# Side-chain edits in a nanobody against an AsnC/Lrp family protein

The target is a transcription regulator AsnC/Lrp ligand binding domain-containing protein from the Terrabacteria group.

Target sequence: MVQAYVFIQAAMGKPSAVAEALRKLPEVRSAVVVTGPYDVIALVEADDLQVLGRVITEKIQTIEGVERTLTSLVTGI

Starting nanobody, numbered sequentially rather than by an antibody scheme: EVQLLESGGGEVQPGGSLRLSCAASGFTYEIPIESWYRQAPGKQREWVSTISSDGITNYAESVKGRFTISRDNAKNTLYLQMSSLRAEDTAVYYCAKDALPPGGSWEDLYLYWGQGTLVTVKP

Structure prediction before any mutation:
């Protein structure tokens, strides 16, 4: 199991909808709208790094309103 | 000097209840996501529950309906109310909090862990 924070820049007007869509994904443990250079932070868990990469590219980056993502792995687990 | 201190673990019979606490000190800036994790003997650490600053909670399927995560902002304390405990809930439980340093950016995010508190559900 691997865990990561995914920092998301969303289109204008979309951060809440993006956070709600993220919360519906089984791999997403939490998602919250924030202020700053990113609009949404998600905590994501996957079986391994390859699965994590597919979740990000296939499930997260495809959500309407997601423009950019940055992934930061949780270390020490 | 950020510190997380878990407490409330112990031995309990099946079907029993425990309330875990995680007292935090020394945080200057917090990311608005807090979590409980657990690690059973011989297993990988697993996610249990998460609460975000907007009050939205989420739970692992194995604990849903039995565990409740909550937060007391005045005491800067995270809680996990556990009920209907089962033998498979036996583990060391950890709280986790994220913080940014003063003036830091998102890439400076640091995840803090407590030392853990042992929960034993007797057979």
């Amino acid at each position: 199991m691997v865990q990561a924070y995914v920092f998301i820049q969303a289109a204008m007007g979309k951060p809440s909808a993006v956070a709600e869509a993220l919360r519906k994904l089984p791999e997403v443990r939490s998602a919250v709208v924030v202020t700053g250079p990113y609009d949404v932070i998600a905590l994501v868990e996957a079986d391994d790094l390859q699965v994590l990469g597919r979740v990000i590219t296939e499930k997260i980056q495809t959500i309407e309103g997601v423009e950019r993502t940055l992934t930061s792995l949780v270390t020490g687990i | 000097e950020v510190q997380l201190l878990e407490s409330g673990g112990g031995e309990v019979q099946p079907g029993g209840s425990l309330r875990l606490s995680c007292a935090a000190s020394g945080f200057t800036y917090e990311i608005p996501i807090e979590s409980w994790y657990r690690q059973a003997p011989g297993k990988q650490r697993e996610w249990v529950s998460t609460i975000s600053s907007d009050g939205i909670t989420n739970y692992a399927e194995s604990v849903k309906g039995r565990f409740t995560i909550s937060r007391d902002n005045a005491k800067n304390t995270l809680y996990l109310q556990m009920s209907s405990l089962r033998a498979e809930d036996t583990a060391v439980y950890y709280c986790a909090k994220d913080a940014l340093p003063p003036g830091g950016s998102w890439e400076d995010l640091y995840l803090y862990w407590g030392q853990g508190t042992l929960v034993t559900v007797k057979p």

All structures and outcomes here are computed: a prediction, not an assay, decides each comparison.

Step 1. S52M replaces a small polar side chain in the binder's CDR2 with a long, nonpolar one. The starting design, which is the incumbent for now, cannot be placed reliably on the target, so the partners of Ser52 are unknown. The S52M variant is predicted to engage the target less strongly than the incumbent does. It cannot be placed either, so no contacts explain the drop, and the edit is discarded.

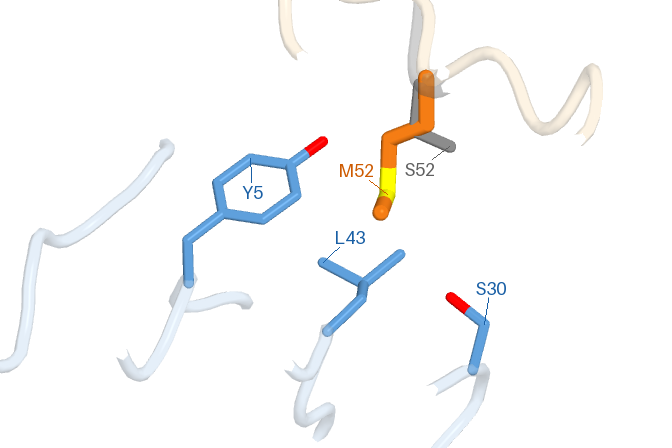
S52M, with the old binder laid onto the new pose, showing the old side chain in gray, the new one in orange, and target Tyr5, Ser30 and Leu43 in blue. Only one of the repeated predictions is pictured each time, with dashes for its possible hydrogen bonds; the description keeps to bonds found in a majority of the models.

Step 2. D54L exchanges a CDR2 aspartate, whose partners are likewise unknown, for leucine. Once this edit is made, the modelled interaction with the target is undermined. Leucine has roughly the shape of aspartate without its charge, but with no dependable pose we cannot say whether that is the cause. The starting design stays.

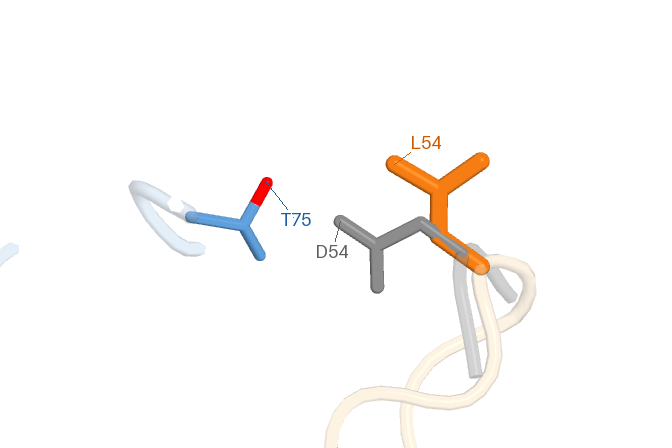
D54L near target Thr75, with the old binder laid onto the new pose.

Step 3. P32T puts threonine in place of a CDR1 proline that has no assignable contacts. Predicted affinity for P32T is compromised, and the pose remains uncertain. Proline restricts the backbone, so its removal may loosen the loop. The edit is dropped.

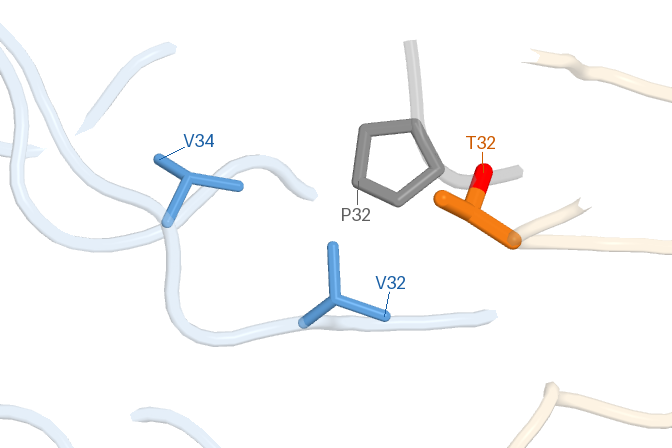
P32T with target Val32 and Val34.

Step 4. I56Y changes a branched aliphatic residue in CDR2, again without known partners, to an aromatic one. The computed interface of I56Y with the target rates far better than that of the incumbent. The binder now has a well-defined pose, in which Tyr56 lies against Arg23 on a target helix. A tyrosine ring offers a broad face to an arginine side chain, and this pairing plausibly helps anchor CDR2. The I56Y variant becomes the incumbent.

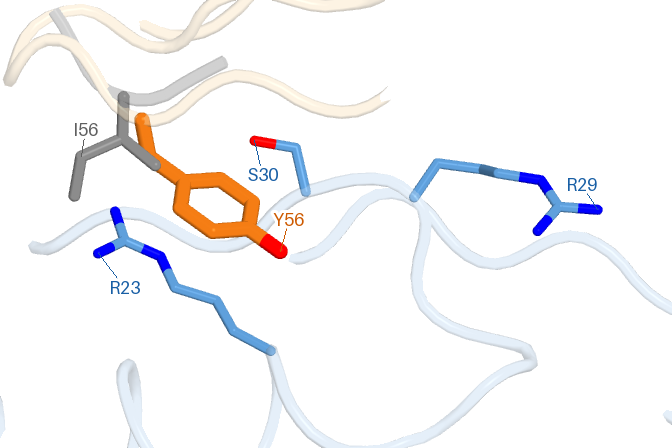
I56Y with target Arg23, Arg29 and Ser30.

Step 5. I33L/D54Q edits two loops. In CDR1, Ile33 rests on the target's strand residues Ser30 and Leu43. In CDR2, Asp54 forms a salt bridge with target Arg23 and touches Val32. If the binder is edited this way, it is expected to bind far less strongly. The defined pose is lost. Neutral glutamine cannot keep the salt bridge, and leucine branches at a different carbon from isoleucine, so either edit could be responsible. Neither is kept.

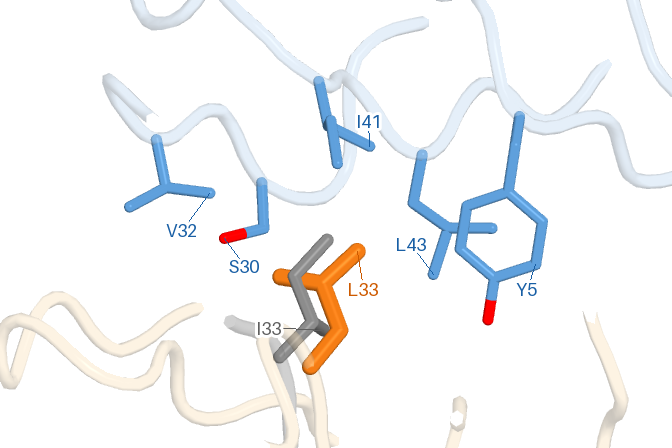
I33L with target Tyr5, Ser30, Val32, Ile41 and Leu43.

Step 6. N58L/L109I alters Asn58 in CDR2, which hydrogen-bonds to the backbone of target Arg29, and Leu109 in CDR3, which sits against target Tyr5 and Phe7. This variant is predicted to engage the target far less strongly than the incumbent does, and it has no reliable placement. A leucine side chain cannot make the hydrogen bond, and isoleucine may fit the two rings poorly. The effects cannot be separated, and both edits are discarded.

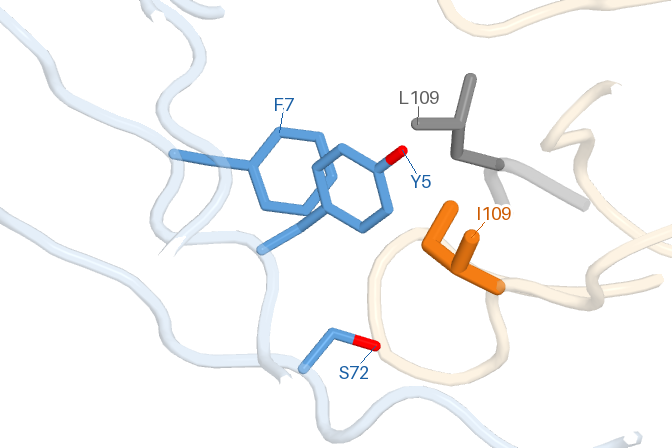
L109I with target Tyr5, Phe7 and Ser72.

Step 7. D54Y changes only the CDR2 aspartate that pairs with target Arg23 and touches Val32. Once it is made, the modelled interaction is severely undermined, and the pose becomes uncertain. Tyrosine suits Arg23 from binder position 56, but here it removes a complementary charge. The salt bridge is the likely loss, although the ring's bulk may also matter. Asp54 stays.

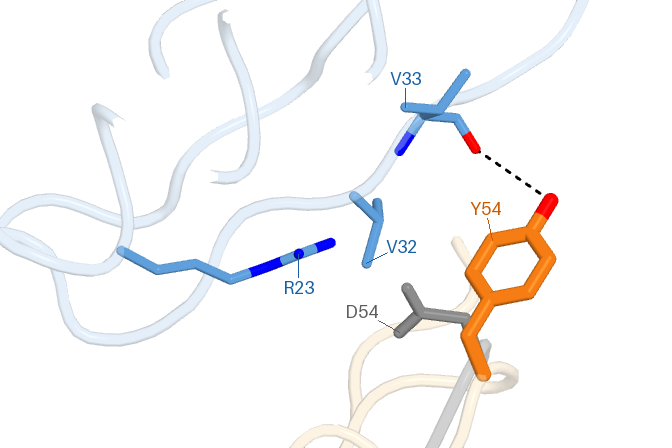
D54Y with target Arg23, Val32 and Val33.

Step 8. P32F/D54Q replaces binder Pro32, which only grazes target Val32, Val34 and Ile41, together with the salt-bridging Asp54. Predicted affinity for the pair is heavily compromised, and no trustworthy pose remains. Loss of the charge could again account for this, but a large ring in CDR1 might also disturb the fit. The incumbent is unchanged.

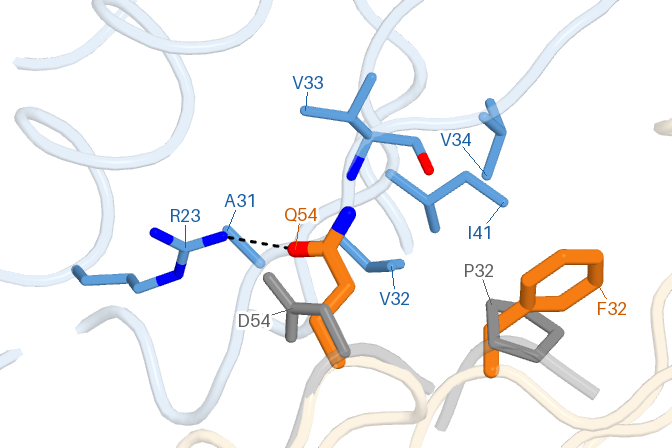
P32F/D54Q with target Arg23, Ala31, Val32, Val33, Val34 and Ile41.

Step 9. S53L enlarges a CDR2 serine that makes only marginal contact with target Val32. The computed interface of S53L rates far worse than that of the incumbent, and the binder can no longer be placed with confidence. So light a contact does not explain so large a drop. Perhaps the turn beside binder Asp54 has room only for a small residue. Ser53 is retained.

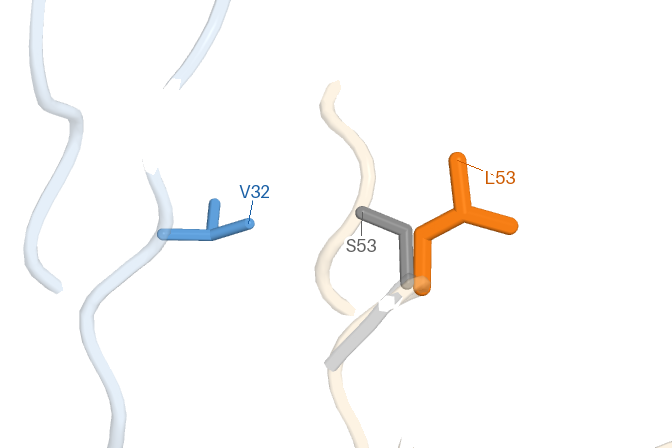
S53L with target Val32.

Step 10. I33V removes one carbon from the CDR1 side chain that rests on target Ser30 and Leu43. With this edit, the binder is expected to bind far less strongly. The variant has no settled pose and is dropped. Valine keeps the branching of isoleucine but has less reach, which suggests that this position must fill enough space to meet the target's strands.

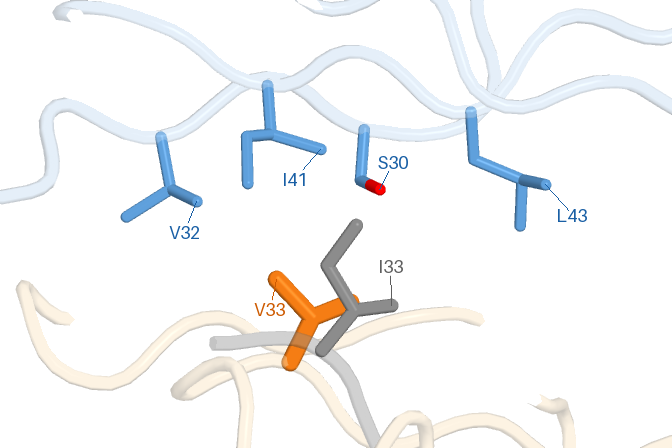
I33V with target Ser30, Val32, Ile41 and Leu43.

Step 11. P32L puts leucine where the CDR1 proline brushes target Val32, Val34 and Ile41. The P32L variant is predicted to engage the target far less strongly than the incumbent does, and its contacts cannot be assigned. Threonine and leucine have each done worse here, as has the pair containing phenylalanine. Pro32 stays, and it probably matters more for the shape of the loop than for what it touches.

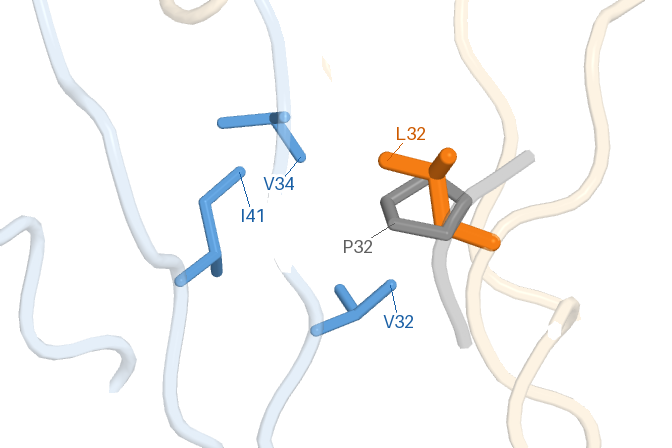
P32L with target Val32, Val34 and Ile41.

Step 12. W106P replaces a CDR3 tryptophan that lies against target Phe7, Val34 and Ile41 and hydrogen-bonds to the backbone of Thr35. Once W106P is made, the modelled interaction is strengthened. Pro106 meets target Phe7, Tyr38 and Leu70. Binder Glu30 now contacts target Val34 and hydrogen-bonds to both the backbone and side chain of Thr35. Meanwhile, binder Ile33 loses its packing against target Leu43, as does binder Tyr37 against Gln3. Removing the bulky indole seems to let CDR1 reach the target loop, a gain that may outweigh those losses. The incumbent is now I56Y/W106P.

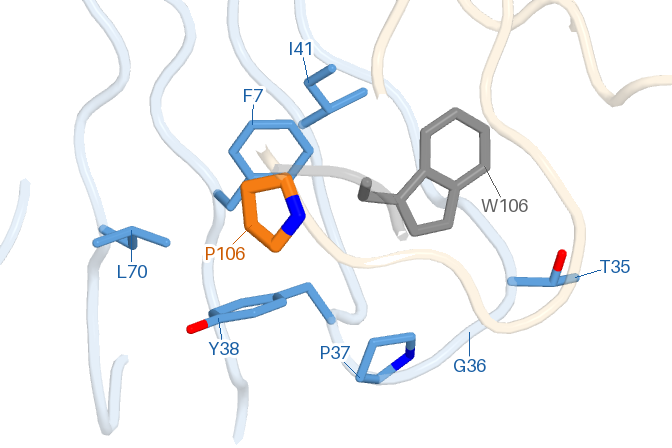
W106P with target Phe7, Thr35, Tyr38, Ile41 and Leu70 among the residues drawn.

Step 13. L100E puts a carboxylate in CDR3, where Leu100 leans on target Val34. Predicted affinity for L100E is heavily compromised. Glu100 finds no lasting partner, and binder Glu30 loses its hold on target Val34 and Thr35. Binder Ile31 picks up target Tyr5, Phe7 and Ile41, evidently without compensating. Burying a charge against valine is costly, and the loops may rearrange to avoid it. The edit is discarded.

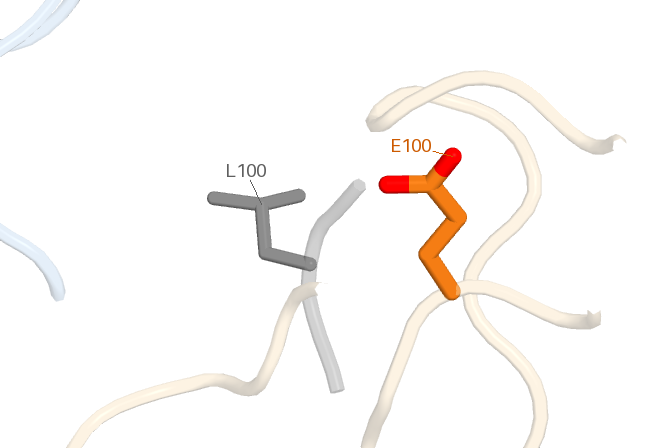
L100E, with the old binder laid onto the new pose and no target residue close enough to draw.

Step 14. I33F places an aromatic ring in CDR1, where Ile33 now touches only target Ser30. The computed interface of I33F rates far better than that of the incumbent. Phe33 spreads across target Ser30, Ala31 and Val32 on one strand and Ile41, Ala42 and Leu43 on another. Binder Thr50 gives up a hydrogen bond to the backbone of target Arg29, and binder Leu109 loses touch with Ile41. The ring probably covers a largely nonpolar patch that isoleucine only partly fills, which agrees with the result for the shorter valine. I33F joins the incumbent.

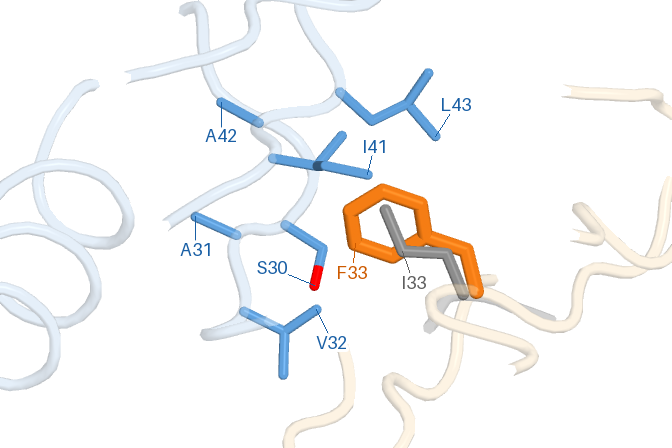
I33F with target Ser30, Ala31, Val32, Ile41, Ala42 and Leu43.

Step 15. P106R/L111K adds two positive charges to CDR3. Pro106 contacts target Phe7, Tyr38 and Leu70, while Leu111 scarcely reaches Tyr5 and Val74. Edited this way, the binder is expected to bind more strongly. Arg106 hydrogen-bonds to the backbone and side chain of target Thr35 and lies along Pro37, and Lys111 rests on target Val74 and Ile77. Binder Thr50, Leu100 and Glu107 gain contact with target Ser30, Ile41 and Leu70, respectively, while binder Tyr37 leaves Ile77 and Tyr56 leaves Ser30. Long side chains may suit these target loops because their stems can pack while their tips reach polar groups or water. Neither edit can be credited alone, and both enter the incumbent.

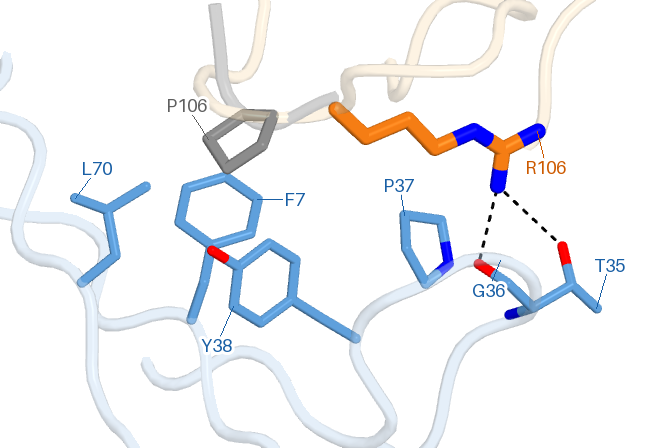
P106R with target Phe7, Thr35, Gly36, Pro37, Tyr38 and Leu70.

Step 16. F33M/S52K replaces the CDR1 ring that spans two target strands, along with the CDR2 serine that sits against target Val32. This variant is predicted to engage the target far less strongly than the incumbent does, and its pose is unresolved. Methionine lacks the flat face of phenylalanine, and lysine brings bulk and charge next to a valine. Either could cause the loss, and neither is carried forward.

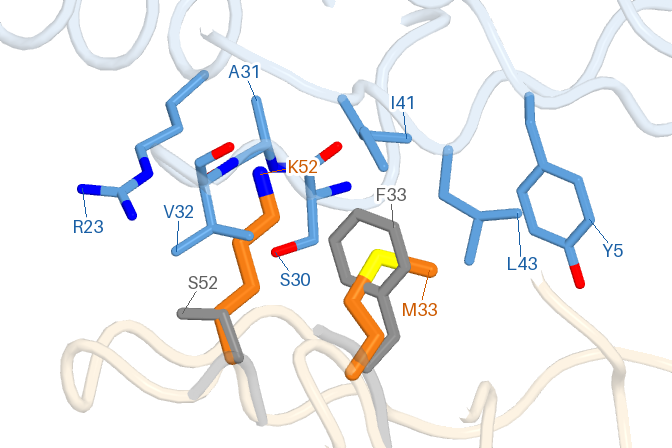
F33M/S52K laid onto the earlier design's pose, with target residues including Arg23, Ser30, Val32, Ile41 and Leu43.

Step 17. D98L replaces a CDR3 aspartate that both touches target Tyr5 and hydrogen-bonds to it. Once D98L is made, the modelled interaction is severely undermined. Leu98 contacts target Tyr5 and Ile41, and binder Lys111 also reaches Tyr5, but the hydrogen bond is gone. Binder Thr50 and Leu109 lose target Ser30 and Ile41, respectively. The likely lesson is that the tyrosine hydroxyl needs a polar partner, which nonpolar contact cannot replace. Asp98 stays.

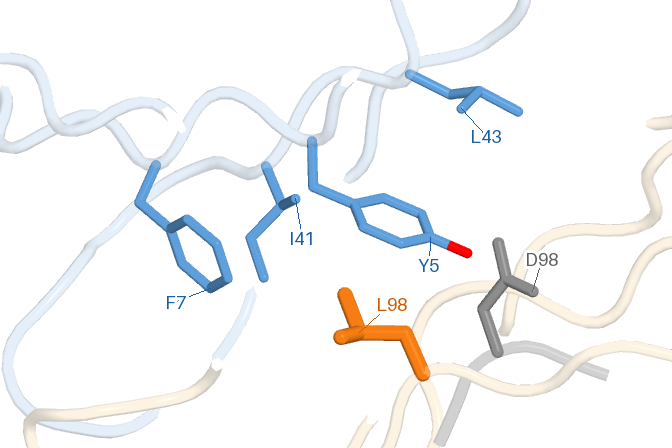
D98L with target Tyr5, Phe7, Ile41 and Leu43.

Step 18. D54Y/D98I exchanges two binder aspartates, the CDR2 partner of target Arg23 and Val32 and the CDR3 partner of target Tyr5. Predicted affinity for the pair is heavily compromised, and no dependable pose emerges. The new side chains can restore neither the salt bridge at position 54 nor the hydrogen bond at 98. Steps 7 and 17 suggest that both losses matter, though their shares here are unknown. The incumbent stands.

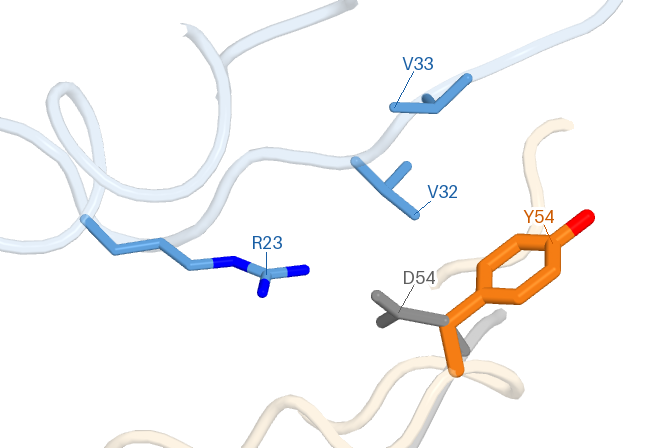
D54Y with target Arg23, Val32 and Val33, the variant laid onto the earlier design's pose.

The best design of the series is the incumbent from step 15, I33F/I56Y/W106R/L111K relative to the start. It has a confidently modelled interface and is predicted to bind far better than the starting design.

Final sequence: EVQLLESGGGEVQPGGSLRLSCAASGFTYEIPFESWYRQAPGKQREWVSTISSDGYTNYAESVKGRFTISRDNAKNTLYLQMSSLRAEDTAVYYCAKDALPPGGSREDLYKYWGQGTLVTVKP

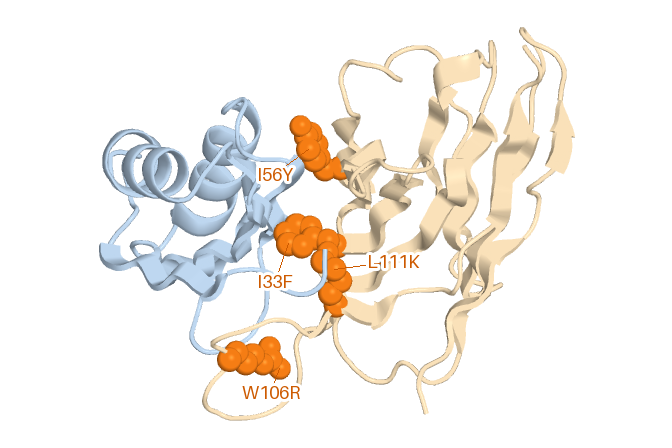
The whole final complex, with the target in pale blue, the binder in pale orange and the side chains that differ from the start as orange spheres.

Against this target, the predictions favor a binder that covers the nonpolar face of the strands and supplies specific polar partners around it. An aromatic ring at binder position 33 spans target Ser30 to Val32 and Ile41 to Leu43. Beside it, nonpolar Leu100 meets target Val34 and Ile41, and Leu109 meets Tyr5, Phe7 and Ile41. Target Arg23 is best served by an acid at binder position 54 together with tyrosine at 56, and target Tyr5 by a hydrogen-bonding aspartate at 98.

Toward the edges, the favored design holds target Thr35 with Glu30 and Arg106, the backbone of target Arg29 with Asn58, and target Val74 and Ile77 with Lys111. The long basic residues at 106 and 111 are supported only as a pair. Hydrogen bonds from binder Tyr37 to target Gln3 and from binder Asp108 to target Ser72 also appear, but no edit tests them.

The predictions disfavor shortening the side chain at binder position 33, removing the carboxylate at 54 or 98, and placing an acid at 100. They also disfavor replacing Pro32 or putting a bulky residue at 53, even though these positions make little direct contact with the target.